# Mutating a helical minibinder against NIF3

A histidine sits on a loop at the edge of this site on NGG1p interacting factor NIF3, offering a ring that can both pack against a side chain and hydrogen-bond to it. Nearby lies a helical surface of glutamates, alanines, amides and a leucine.

The target, possibly one domain of the full protein: MPTKYVKIAVFVPEENAEAVRLALCNAGAGKREDSNYSHCTFSTKGIGRFLPEDGANPHIGTVGALEEVAEERIETICLRSLLPEVLVAMKQAHPYEEVAYDVWSLED

The starting binder, 71 residues: DEKLEEIARLRQEIEREAERLSDSPEGRRLRRKAASYVAVFKNMERSGNTRGADEAIRAARKVLAELRAAQ

The binder lays its second helix across the site, reaching the target's histidine H59, its helical residues from E15 to N26, and Q92 and A93 on another helix. The following loop and helix 3 also touch the target. All structures and effects here come from computational prediction, and none has been measured. Each mutant is built on and compared with the incumbent, the best design so far.

## R32→D/S36→V

On binder helix 2, R32 stacks against and hydrogen-bonds to the target's H59, while S36 hydrogen-bonds to N16 and the backbone of A93. Computed binding drops sharply, and the mutant has no reliable docked position. Aspartate is probably too short for H59, and valine has no hydroxyl, but either change could be responsible.

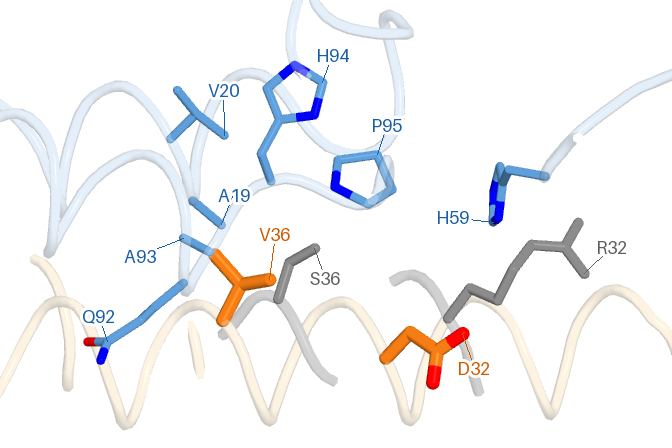
R32→D/S36→V laid onto the incumbent's pose near target H59, Q92 and A93, with old side chains gray, new ones orange and target residues blue. Only one of the repeated predictions is pictured each time, with dashes for its possible hydrogen bonds; the text goes by what most predictions agree on, which may be fewer bonds.

## R29→N

The binder's R29, earlier on helix 2, lies against the target's E15 and forms a salt bridge with it. With asparagine, the modelled interaction gets weaker. N29 only grazes E15, presumably lacking both reach and charge. Elsewhere, binder S36 settles against A93, and binder E55 comes close to the like-charged E18.

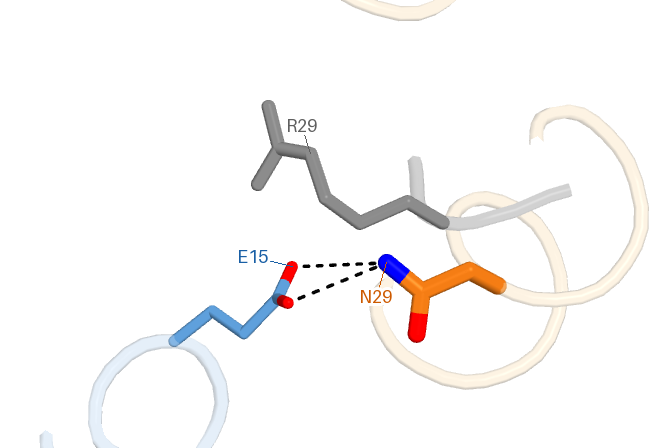
R29→N beside target E15.

## V40→A

V40, on binder helix 2, rests on the target's A19 and A23. Trimming it to alanine is predicted to be beneficial, and the mutant becomes the incumbent. A40 still touches A23, while binder N43, M44 and R51 gain packing against target A89, N26 and S38, respectively. The branched valine may have been holding the helices apart, so that a lone methyl lets its neighbors seat better.

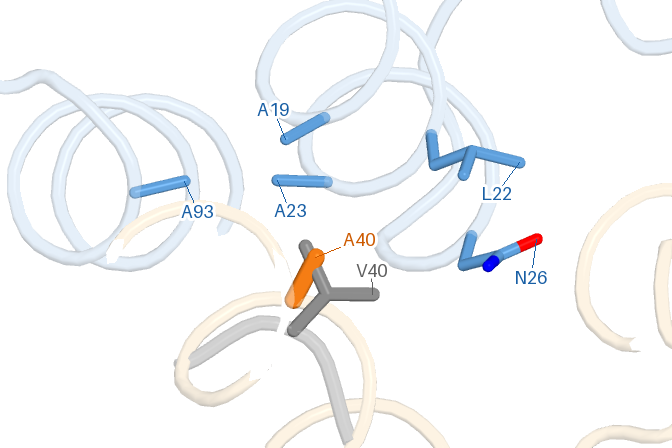
V40→A with target A19, L22, A23, N26 and A93.

## N49→S

In the binder's loop, N49 hydrogen-bonds to the backbone of target N26. The mutation is predicted to be neutral, so the incumbent stays. Serine makes no persistent contact with the target, which suggests that this peripheral hydrogen bond is worth little.

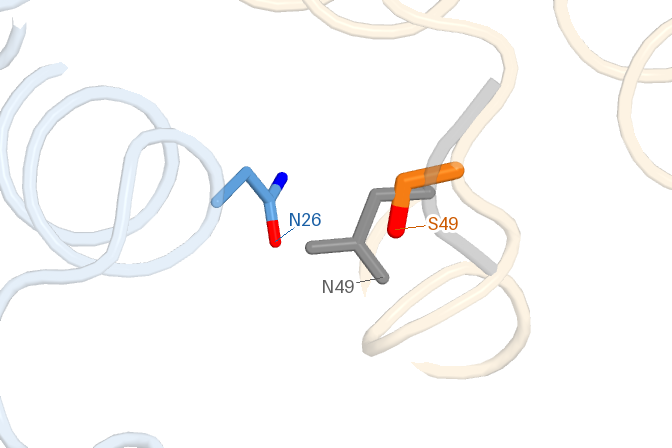
N49→S near target N26.

## R29→L

Leucine now replaces the binder arginine that pairs with target E15. Computed binding goes down. L29 finds no lasting partner, and binder R51 comes off the target's S38. A greasy side chain seems no better than a short polar one at replacing the long, charged arginine.

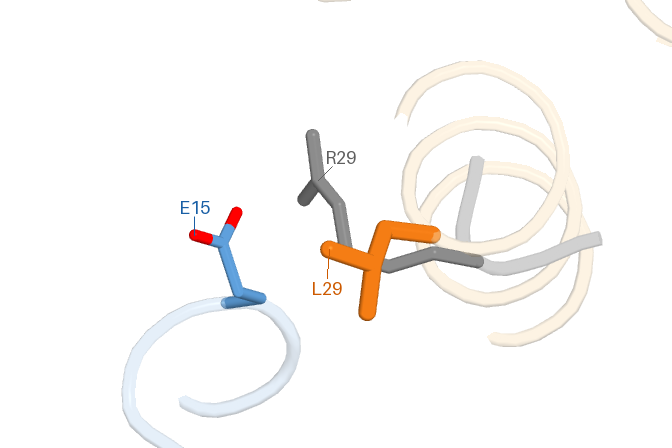
R29→L beside target E15.

## R51→L/E55→A

In the incumbent, loop residue R51 leans on the target's S38 and H39, and E55 on helix 3 lies against the target's L22. The modelled interaction gets stronger, and both mutations are carried forward. L51 and A55 only brush those partners, so added contact does not explain the gain. Removing a carboxylate from beside a leucine, and from the neighborhood of the acidic E18, may help, but the two mutations cannot be credited separately.

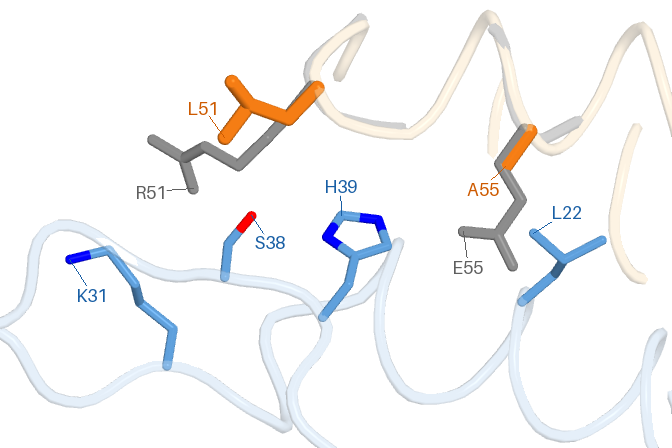
R51→L/E55→A with target L22, K31, S38 and H39.

## A39→H

The binder's A39, on helix 2, sits against the target's Q92 and A93. Histidine here is predicted to be strongly deleterious. The new ring keeps contact with Q92 but loses A93, probably because it cannot fit where the methyl did.

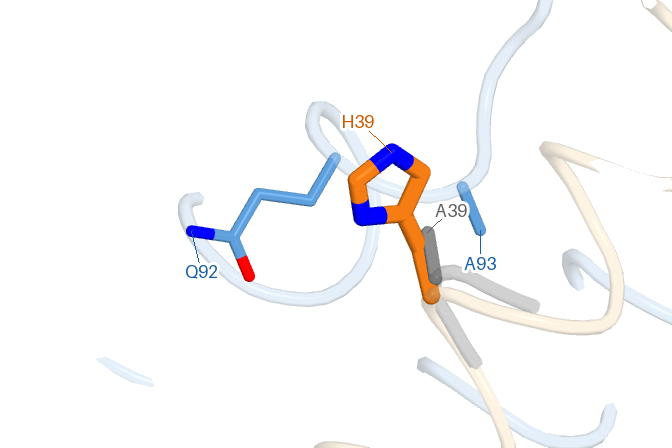
A39→H against target Q92 and A93.

## K62→R

From binder helix 3, K62 forms a salt bridge with the target's E18. Although arginine keeps the charge, computed binding falls steeply and the binder's placement becomes uncertain. The broader guanidinium may fit poorly, but the contacts do not account for so large an effect.

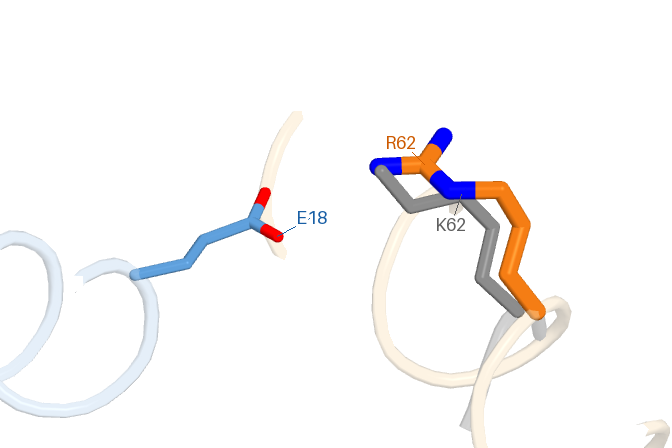
K62→R laid onto the incumbent's pose, near target E18.

## A40→L/K62→N

Binder A40 faces the target's A19 and A23, and K62 pairs with E18. The modelled interaction gets much weaker, with no dependable pose. Leucine plausibly crowds a spot where alanine already outdid valine, while asparagine gives up the salt bridge. Their shares of the loss are unknown.

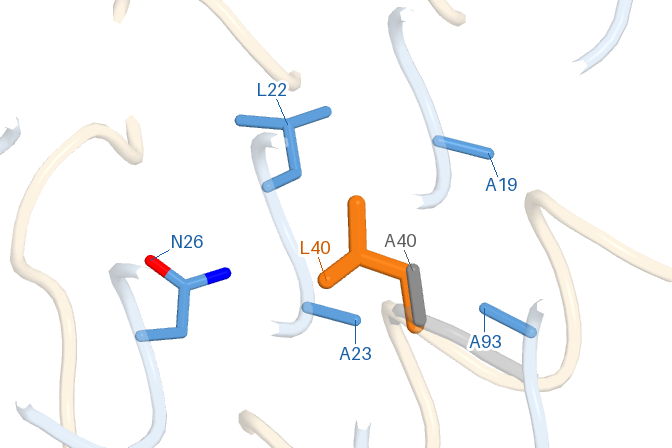
A40→L from the double mutant, laid onto the incumbent's pose near target A19, L22 and A23.

## R32→Y/N43→S

Both positions are on binder helix 2, where R32 engages the target's H59 and N43 hydrogen-bonds to Q92. The pair is predicted to be highly deleterious, and no convincing complex emerges. A rigid tyrosine may be unable to copy arginine's hold on the histidine, and serine may fall short of Q92. Neither is tested alone.

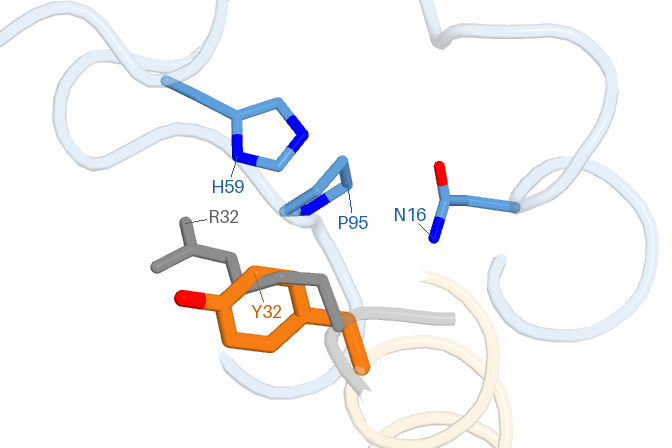
R32→Y from the double mutant, laid onto the incumbent's pose near target N16, H59 and P95.

## A39→S

This mutation adds a hydroxyl to the binder methyl that meets target Q92 and A93. Computed binding goes down a long way. S39 holds no stable contact, and binder Y37 loses its hydrogen bond to E18. Taken with the histidine mutant, this suggests a snug spot that needs a side chain both small and nonpolar.

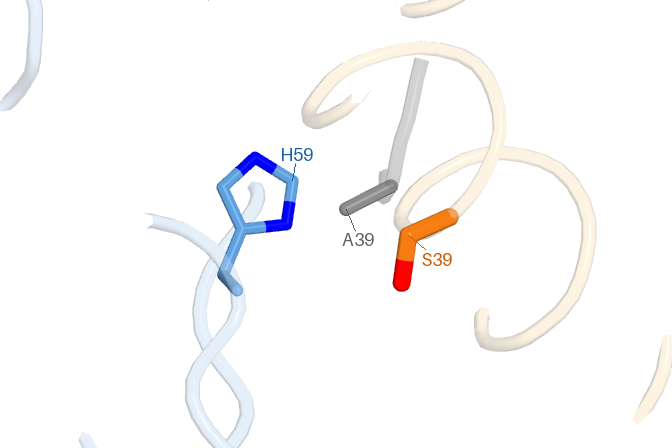
A39→S with the old binder laid onto the new pose, showing target H59.

## K33→R

K33, one turn along binder helix 2 from R29, lies against the target's E15. Arginine makes the modelled interaction far weaker. Yet R33 hydrogen-bonds to the backbone of E15, and binder L51 gains packing on S38 and H39. The contacts leave the loss unexplained, and they show that an added hydrogen bond need not improve a design.

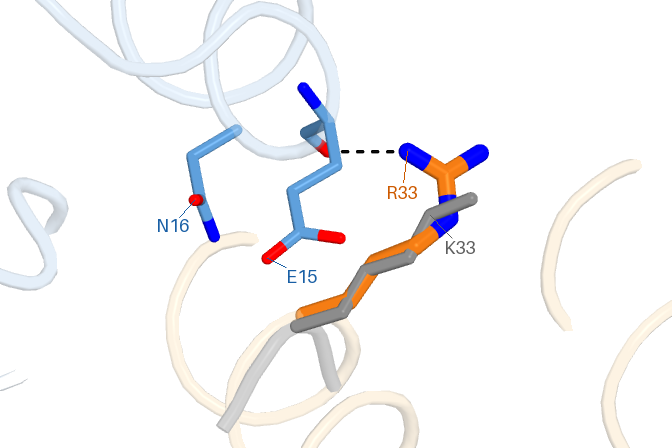
K33→R with target E15 and N16.

## Y37→R

The ring of Y37, on binder helix 2, covers the target's E18 and A19, and its hydroxyl hydrogen-bonds to E18. The mutation is predicted to be severely deleterious, leaving no well-defined binding mode. Arginine might seem a natural partner for nearby glutamates, but it probably cannot replace the flat aromatic surface over A19.

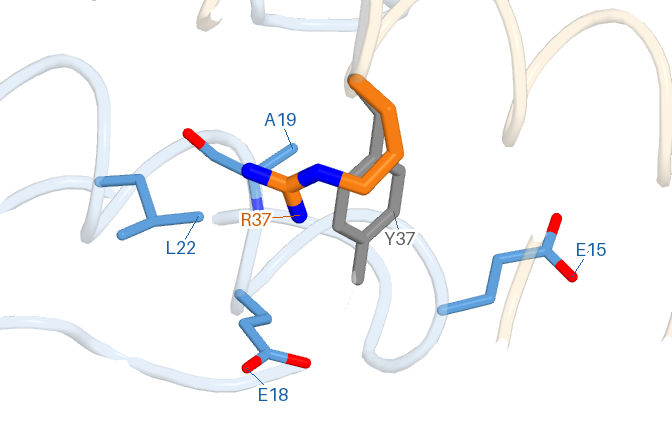
Y37→R laid onto the incumbent's pose, with target E15, E18, A19 and L22.

## M44→F

Toward the end of binder helix 2, M44 touches the target's N26. Computed binding goes up with phenylalanine, and this mutant takes over as incumbent. F44 spans both L22 and N26, and binder A56 now meets L22 as well. Binder Y37 moves its hydrogen bond from E18 to the backbone of E15, and N43 gives up its bond to Q92. Better burial of the target's leucine likely outweighs the polar contact lost.

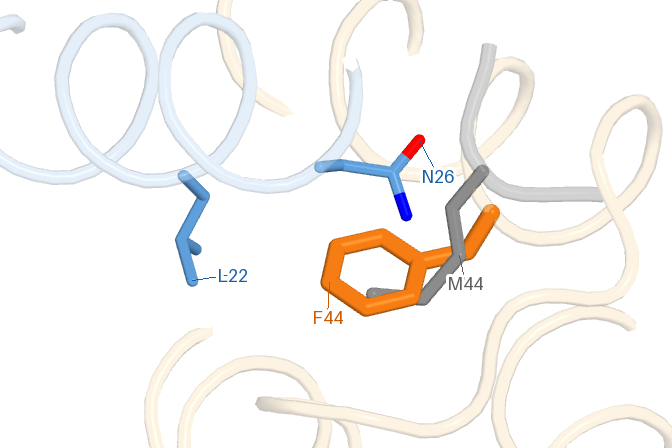
M44→F against target L22 and N26.

## S36→A/A40→V

In the new incumbent, S36 touches target N16 and hydrogen-bonds to it and to the A93 backbone, while A40 rests on A19. The modelled interaction weakens greatly. A36 merely packs against A93, and V40 meets A23 instead of A19. Binder K33 leaves E15, and Y37 loses its hold on both E15 and E18, although L51 gains packing on H39. Losing the hydroxyl and restoring valine's bulk may together unseat the helix.

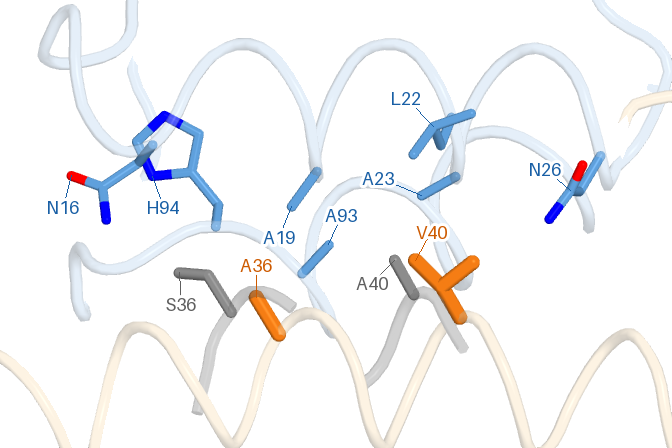
S36→A/A40→V with target N16, A19, A23 and A93.

## Y37→E/L51→H

Binder Y37 now bonds to the target's E15 backbone while covering E18 and A19, and L51 makes a main-chain hydrogen bond to target H39. Computed binding plunges, and the docking is no longer trustworthy. Glutamate removes the ring and puts negative charge beside two acidic residues, making it the likelier cause, though the histidine may contribute.

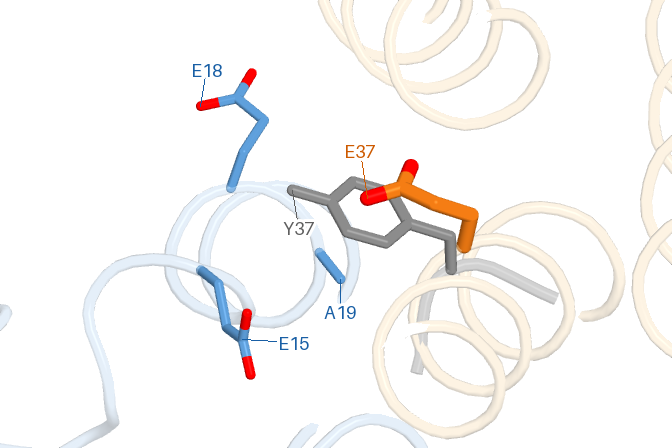
Y37→E from the double mutant, laid onto the incumbent's pose near target E15, E18 and A19.

## Y37→T/A39→D

These mutations replace the binder's ring over target E18 and A19 and its methyl against Q92 and A93. The combination is predicted to be very deleterious, with no settled pose. Threonine likely covers too little surface, and aspartate puts a charge where even serine fared badly. Either might suffice.

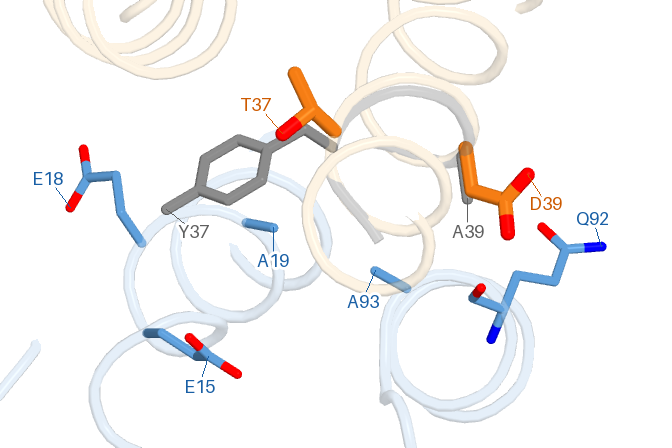
Y37→T/A39→D laid onto the incumbent's pose, with target E15, E18, A19, Q92 and A93.

## R29→K

Lysine keeps the positive charge of the binder arginine that bridges to target E15. The modelled interaction gets weaker, and the incumbent stands. K29 still lies against E15 but forms no salt bridge, and binder Y37 switches its hydrogen bond from the E15 backbone back to E18. With asparagine and leucine also falling short, arginine's reach and forked head seem to matter along with its charge.

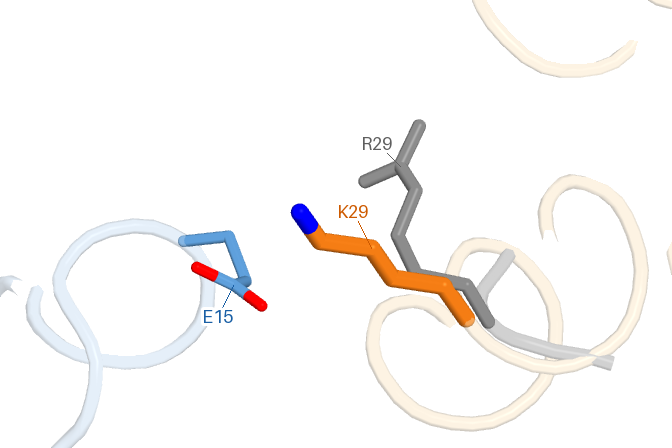
R29→K beside target E15.

## What this target wants

The best design carries V40→A/M44→F/R51→L/E55→A. Its interface is confidently modelled, and its predicted binding is far stronger than that of the starting binder.

Its sequence: DEKLEEIARLRQEIEREAERLSDSPEGRRLRRKAASYVAAFKNFERSGNTLGADAAIRAARKVLAELRAAQ

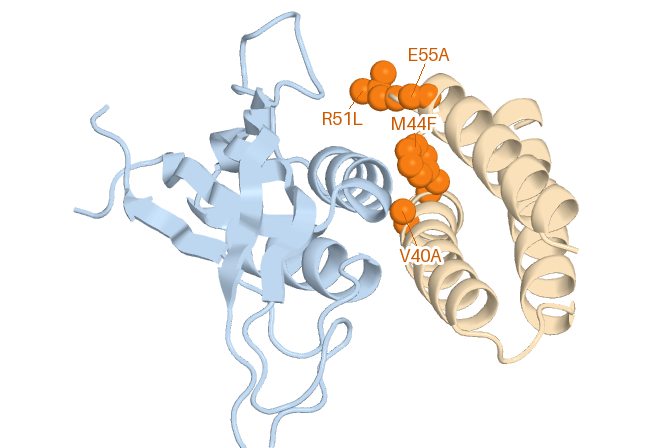
The final complex, with the target pale blue, the binder pale orange and the side chains that differ from the start as orange spheres.

The predictions favor an interface carried by binder helix 2. At its polar end, they prefer arginine at 29 to pair with target E15, lysine at 33 alongside it, and tyrosine at 37 over E18 and A19. R32 against target H59 and S36 between N16 and the A93 backbone also look worth keeping, though both were changed only in double mutants.

In the middle, the predictions favor alanines at binder positions 39 and 40, close against the target's Q92, A93 and A19. Farther along there is room for phenylalanine at 44, which joins binder A56 in covering target L22. Leucine at 51 and alanine at 55 are favored as a pair, while the hydrogen bond from 49 appears dispensable. Lysine is preferred at 62, although its salt bridge is not among the final contacts.

The changes to avoid, by these predictions, are bulk at 39 or 40, polarity at 39, loss of the ring at 37, and swaps between lysine and arginine at 29, 33 or 62, where keeping the charge does not preserve computed binding.